The target is NrdC thioredoxin.

Target sequence: MLEVYGFDPLELECKPCLNAKRLLDVRGVNYVFLPIAKISKTEEHKVNKADLTRRAKEHGVVVTSMPQVFADGEYIGGFEELKMWVDANA

Starting minibinder sequence: GEEEQRAALEAIEAVIDAYLEAPPEELEAHADELSRLFARFQEVMPPDNRLANRAAAHFRGFLYYTGPDRTEEDERNAEAILRRIKRLIRELLA

In silico complex, binder last:
């Protein structure tokens, strides 16, 4: 199960985030999209941003790009790492 | 074309430099200008250019740290990301 953190398209256009969703949809890979926003007004955005920051720190990682992806609870990286993961596992 | 691509790259580099030297009250204006420049950048750069795509992803990482509740640590991370973007921009200009 992949978890993809990315900007909510209703709040901020993030083409790399949308490309990640498209890749997984086209390849038939199951995932959950976890939207965040630059200015978080919803509880979902607040929780997802806090969780991403916490989980990144637990893995010794500073978030330096969007999107950010976890596979079965393990950090795999950003969009380029996702592409490599899909090629290896899908 | 190539001239439009170079102009877009140079504009982004200039505003990154301005951001890194700006006082705190001017940071939001520079971030807003960067957002406009990155929108144009994505229009003029080839969609399969790996360095350009990496720079765009890092700019989204920069935005992650520039919200109104940002801490001093967030500002340090934001500046580090802009320096990464600047290195990618310089490589694209080379």
């Amino acid at each position: 199960m992949l978890e993809v953190y990315g900007f909510d398209p209703l709040e901020l256009e993030c083409k790399p985030c949308l490309n990640a969703k498209r890749l997984l949809d086209v390849r038939g890979v199951n995932y959950v999209f976890l939207p965040i926003a630059k200015i978080s007004k919803t509880e979902e955005h607040k929780v997802n941003k806090a969780d991403l920051t916490r989980r990144a720190k637990e893995h010794g990682v500073v978030v330096t790009s969007m999107p950010q992806v976890f596979a079965d609870g393990e950090y795999i990286g950003g969009f380029e790492e996702l592409k490599m993961w899909v090629d290896a596992n899908a | 074309g190539e001239e439009e691509q170079r102009a877009a790259l140079e504009a982004i580099e200039a505003v990154i430099d301005a951001y890194l030297e700006a006082p705190p009250e001017e940071l939001e204006a520079h971030a807003d200008e960067l957002s406009r420049l990155f929108a144009r950048f994505q229009e003029v750069m080839p969609p399969d250019n790996r360095l350009a795509n990496r720079a765009a992803a890092h700019f989204r990482g920069f935005l992650y740290y520039t919200g109104p509740d940002r801490t001093e640590e967030d500002e340090r991370n934001a500046e580090a990301i802009l320096r990464r973007i600047k290195r990618l921009i310089r490589e694209l200009l080379a």

Every structure and effect reported here is a computed prediction, not a measurement.

The first step changes the binder by Ala57Tyr and Tyr65Met, both in helix 3. Ala57 touches target Pro16 and shares a backbone hydrogen bond with target Met66, while Tyr65 contacts target Val63. In this model, the pair appears to leave the binder worse at binding. No reliable complex emerges, possibly because tyrosine crowds position 57. The starting sequence remains the working design.

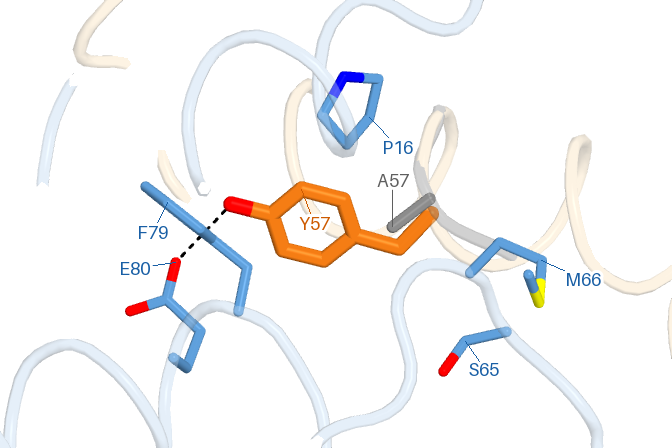
Ala57Tyr near target Pro16 and Met66, with the old side chain gray, the new one orange and target residues blue. These views use one predicted model apiece and draw its polar contacts as dashes; the discussion ignores those that don't recur across predictions.

Next come Leu63Asp and Tyr64Glu. Leu63 touches target Leu12; Tyr64 lies against target Ile36, Lys49, Leu52 and Val63 and hydrogen-bonds to target Lys49 and Thr53. The takeaway is that predicted binding deteriorates. The binder's placement becomes uncertain, plausibly because largely nonpolar sites accommodate charges poorly.

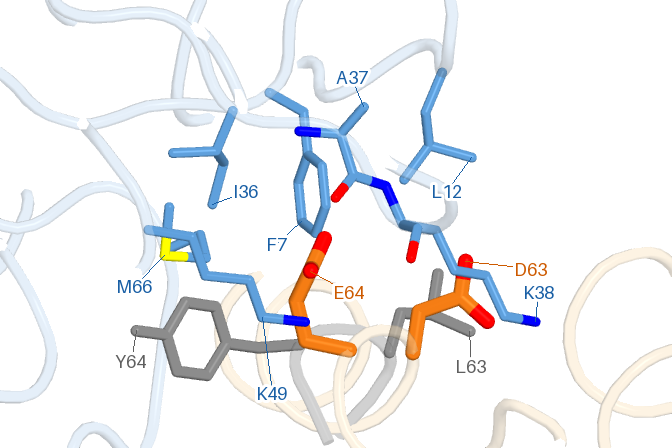
Leu63Asp and Tyr64Glu, overlaid on the earlier pose near target Leu12, Ile36 and Lys49.

Arg54His and Glu73Gln alter an arginine that grazes target Glu80 and a helix 4 glutamate with no steady partner. Afterward, the binder is predicted to hold on more loosely than the working design does. No dependable pose results, which such sparse contacts do not explain.

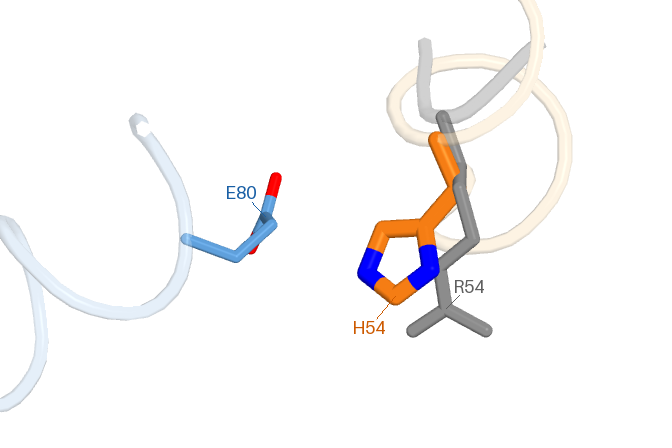
Arg54His beside target Glu80.

Tyr64Trp enlarges the ring lying against target Ile36 and Leu52, again alongside Glu73Gln. This combination hurts predicted binding and leaves the pose unresolved. Tryptophan may be too bulky, although Glu73Gln could also be responsible.

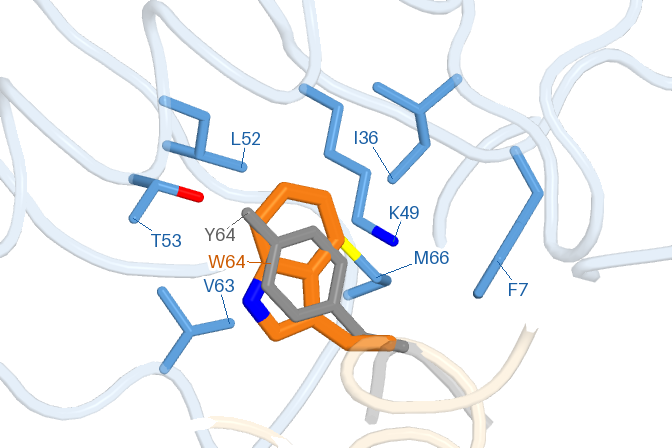
Tyr64Trp among target Ile36, Lys49, Leu52 and Thr53.

Ala57Lys and Tyr64Gln replace the methyl group on target Pro16 and the ring on target Leu52. In the model, they appear to weaken binding, and no clear complex forms. Both sites may prefer nonpolar packing, but the effects cannot be separated.

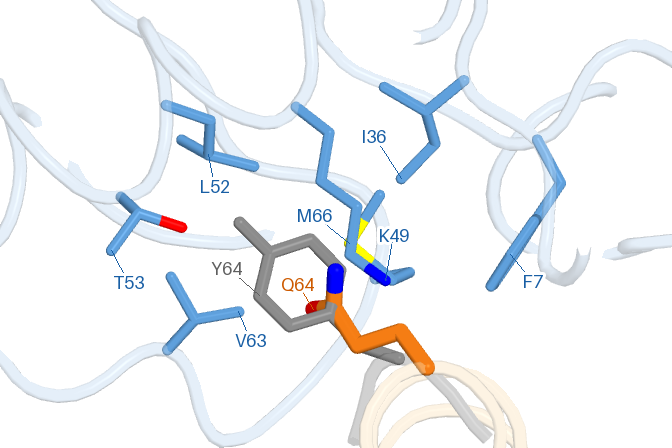
Tyr64Gln, overlaid on the earlier pose near target Ile36, Leu52 and Thr53.

Gly61Tyr and Thr66Phe add two rings. Gly61, in helix 3, skims target Thr64, Ser65 and Met66, while the binder's loop residue Thr66 brushes target Lys38. The upshot is poorer predicted binding, without a trustworthy pose. Position 61 may lack room for a ring.

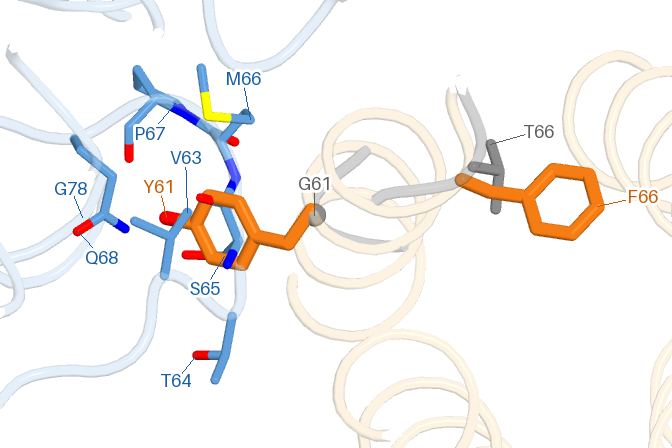
Gly61Tyr and Thr66Phe, overlaid on the earlier pose near target Thr64, Ser65 and Met66.

Ala94Arg changes the binder's last residue, which has no steady target contact. The variant is expected to hold on about as tightly as the working design and is not kept. Arginine finds no partner either, probably because it lies too far away.

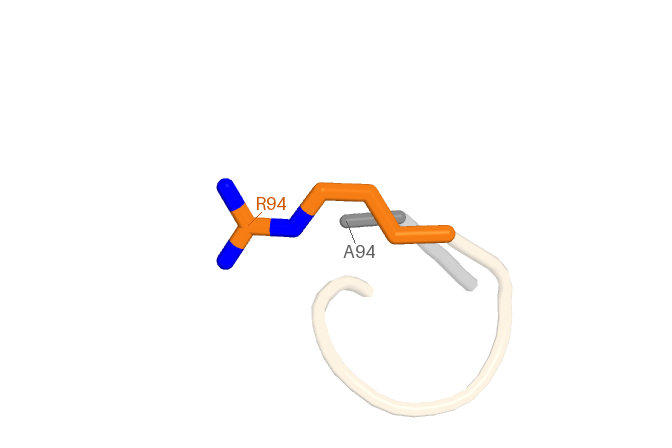
Ala94Arg, with no target residue close enough to draw.

Consider Arg60Ile with Gly67Pro. Arg60, in helix 3, rests on target Phe7, Cys14 and Met66 and hydrogen-bonds to the backbone of target Glu13; Gly67, in the following loop, grazes target Lys38. The pair helps predicted binding greatly and enters the working design.

Ile60 keeps the packing but loses the hydrogen bond, and Pro67 only brushes the target. Binder Glu28, His58 and Leu63 gain contacts with target Lys38, Ser65 and Phe7, respectively, while Tyr64 loses its bond to the backbone of target Lys49. An uncharged residue may suit the nonpolar patch, and proline may stiffen the loop, but neither change is tested alone.

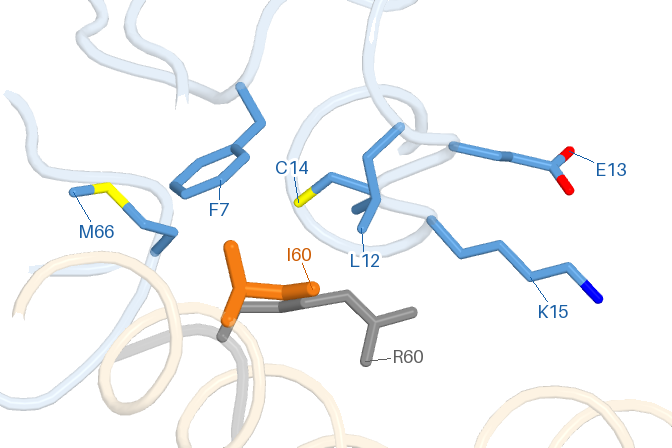
Arg60Ile against target Phe7, Cys14 and Met66.

Tyr65His replaces a ring that touches target Val63 and hydrogen-bonds to its backbone. In this model, the change appears to leave the binder better at binding, and it is carried forward. His65 keeps the bond without the packing, while binder Asn77 now touches target Val62 and binder Arg84 hydrogen-bonds to target Thr64. The smaller ring may let helix 4 settle closer.

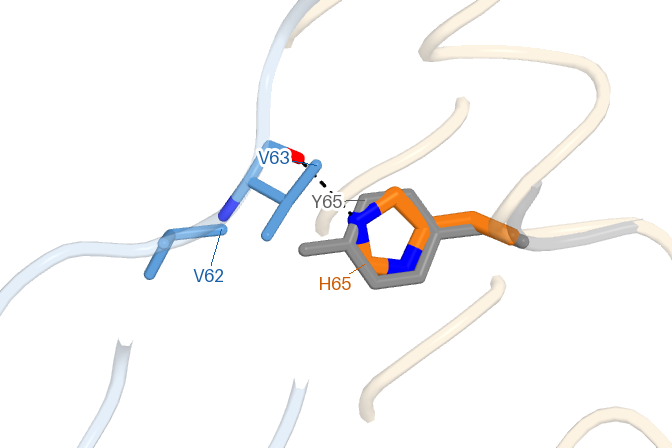
Tyr65His beside target Val62 and Val63.

Arg54Phe and Ile81Leu come next. In the working design, Arg54 now forms a salt bridge with target Glu80, and Ile81, in helix 4, touches target Thr64. Predicted binding deteriorates, so neither is kept. Leu81 retains its contact, but Phe54 has no steady partner, and target Thr64 loses interactions with binder His58 and Arg84. The missing salt bridge or altered helix 4 packing could be responsible.

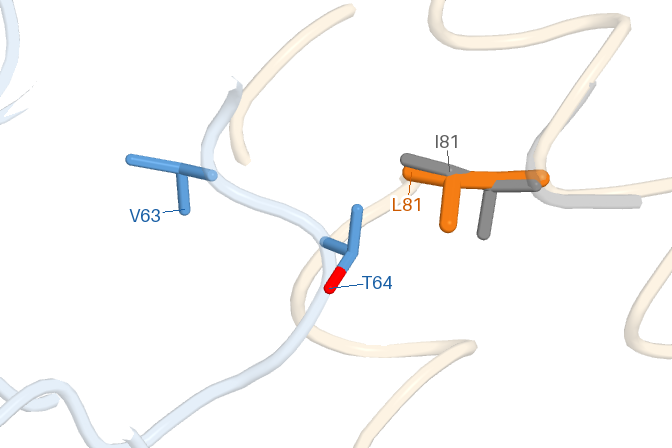
Ile81Leu beside target Val63 and Thr64.

Ile60Tyr revisits the residue on target Phe7, Cys14 and Met66. After this change, the binder is predicted to hold on more tightly, and it becomes the working design. Tyr60 keeps those contacts, adds target Leu12, Glu13 and Pro16, and restores the bond to the Glu13 backbone, although the recently gained contacts of binder Glu28, His58 and Leu63 disappear. A broad ring with a polar tip probably satisfies both the nonpolar patch and its backbone edge.

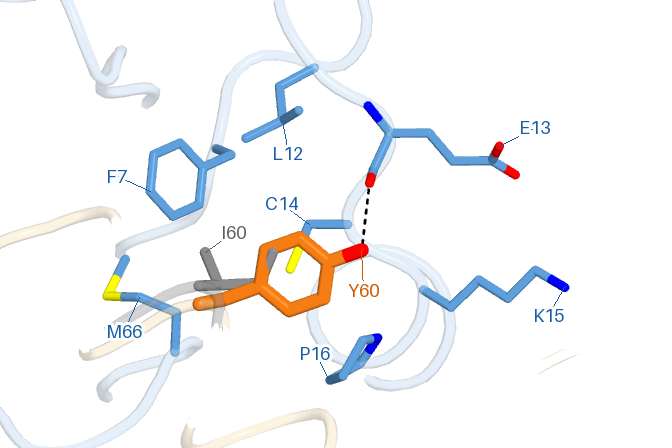
Ile60Tyr among target Phe7, Leu12, Glu13, Cys14, Pro16 and Met66.

Now take Asn77Tyr, at the helix 4 residue touching target Val62. It makes little difference to predicted binding and is set aside. Tyrosine touches the same valine, suggesting that extra bulk finds nothing more to grip.

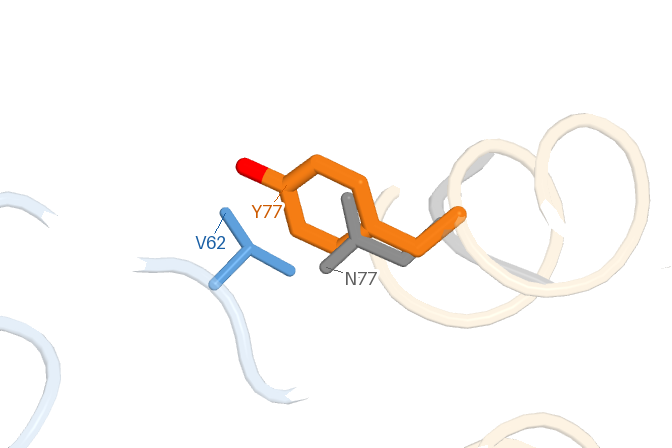
Asn77Tyr beside target Val62.

His58Tyr and Asn77Ile alter a helix 3 histidine that touches target Thr64 and bonds to its backbone, along with the neighbor of target Val62. Modelled binding appears no better or worse, and the working design stands. Both positions keep their packing, the hydrogen bond goes, and binder Glu28 regains a salt bridge with target Lys38. The lost bond may be dispensable or offset.

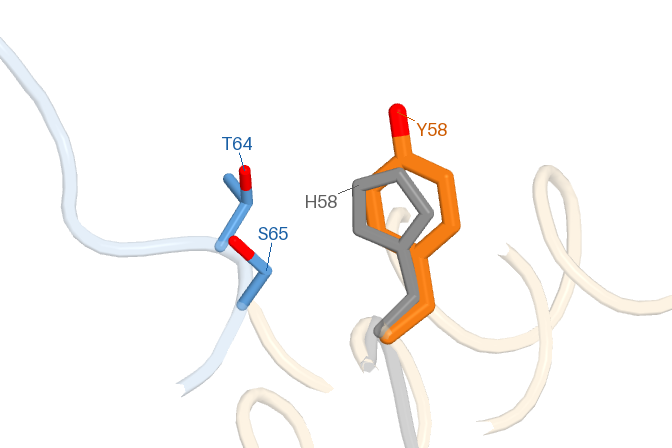
His58Tyr beside target Thr64 and Ser65.

Gly61Gln adds a side chain where the binder skims target Thr64, Ser65 and Met66. The takeaway is that predicted binding deteriorates sharply, and glycine stays. No credible pose remains. As with tyrosine here, the likely reason is that the helix passes too close to this target loop to admit a large side chain.

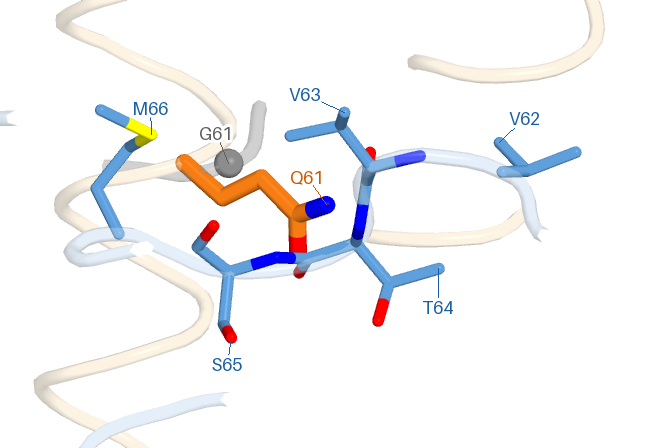
Gly61Gln, overlaid on the earlier pose near target Thr64, Ser65 and Met66.

Tyr60Leu and Tyr64Val replace the rings on the target's Phe7 patch and its Ile36 and Leu52 site. The binder is predicted to hold on far more loosely than the working design, so both are discarded. Leu60 loses target Leu12 and Glu13, while Val64 trades the tyrosine's packing partners for target Phe7 and Met66 and loses the bonds to target Thr53. Binder Arg54 and Ala57 also lose contacts, though binder Glu73 pairs with target Lys57. The shorter side chains probably cannot span these sites, but their shares of the loss are unknown.

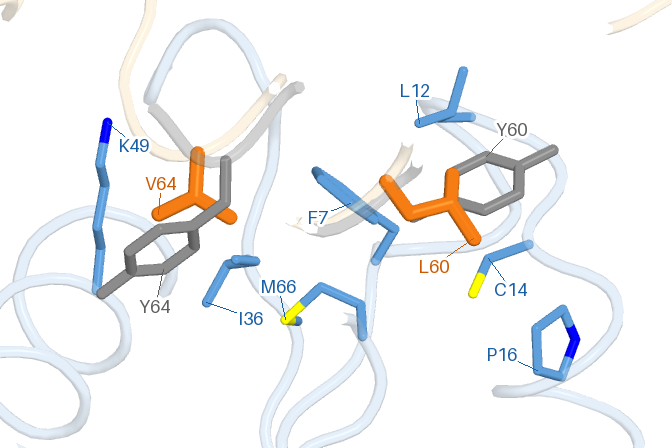
Tyr60Leu and Tyr64Val near target Phe7, Ile36, Lys49 and Met66.

Consider His58Gln and Asn77Phe, at the residues touching target Thr64 and Val62. They leave predicted binding essentially unchanged and are not adopted. Gln58 only brushes target Thr64 and Ser65, while Phe77 still meets the valine. Again the histidine's hydrogen bond seems dispensable.

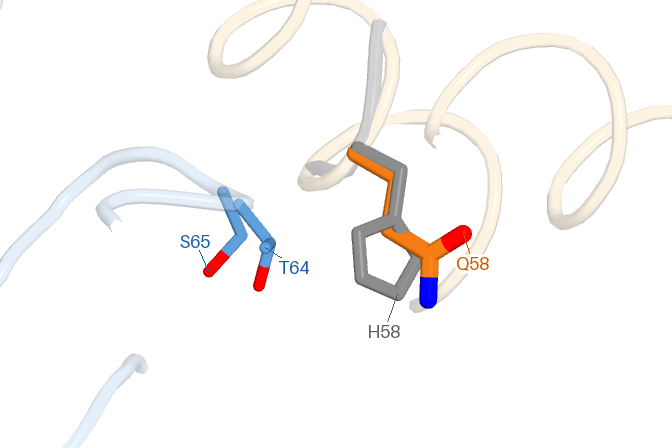
His58Gln beside target Thr64 and Ser65.

His65Phe replaces the ring that hydrogen-bonds to the backbone of target Val63. In this model, binding appears no better or worse, and histidine stays. Phe65 lies against target Val62 and Val63, and binder Leu63 regains target Phe7. Nonpolar packing may compensate for the lost bond.

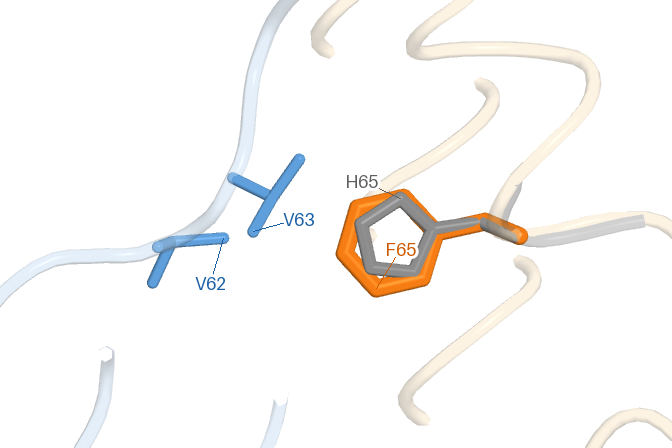
His65Phe beside target Val62 and Val63.

The best design overall carries Arg60Tyr, Tyr65His and Gly67Pro. It has a confidently modelled interface and is predicted to bind far better than the start.

Final sequence: GEEEQRAALEAIEAVIDAYLEAPPEELEAHADELSRLFARFQEVMPPDNRLANRAAAHFYGFLYHTPPDRTEEDERNAEAILRRIKRLIRELLA

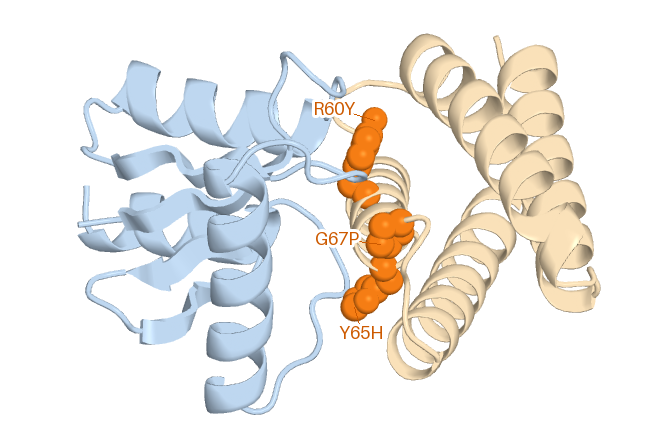
The final complex, with the target pale blue, the binder pale orange and side chains that differ from the start as orange spheres.

The predictions favor an interface carried by binder helix 3, with tyrosine at position 60 covering the target's Phe7 patch and bonding to its Glu13 backbone, and tyrosine at 64 reaching target Ile36, Leu52 and Thr53. They favor glycine at binder position 61 and a compact ring, histidine or phenylalanine, at 65. Alanine at 57, arginine at 54 opposite target Glu80, and proline at 67 have support only from paired changes, while binder positions 58, 77 and 94 tolerate the alternatives tried. The changes to avoid are bulk at position 61 and, less certainly, bulk at 57, acidic residues at 63 and 64, or any of the tested replacements for Tyr64.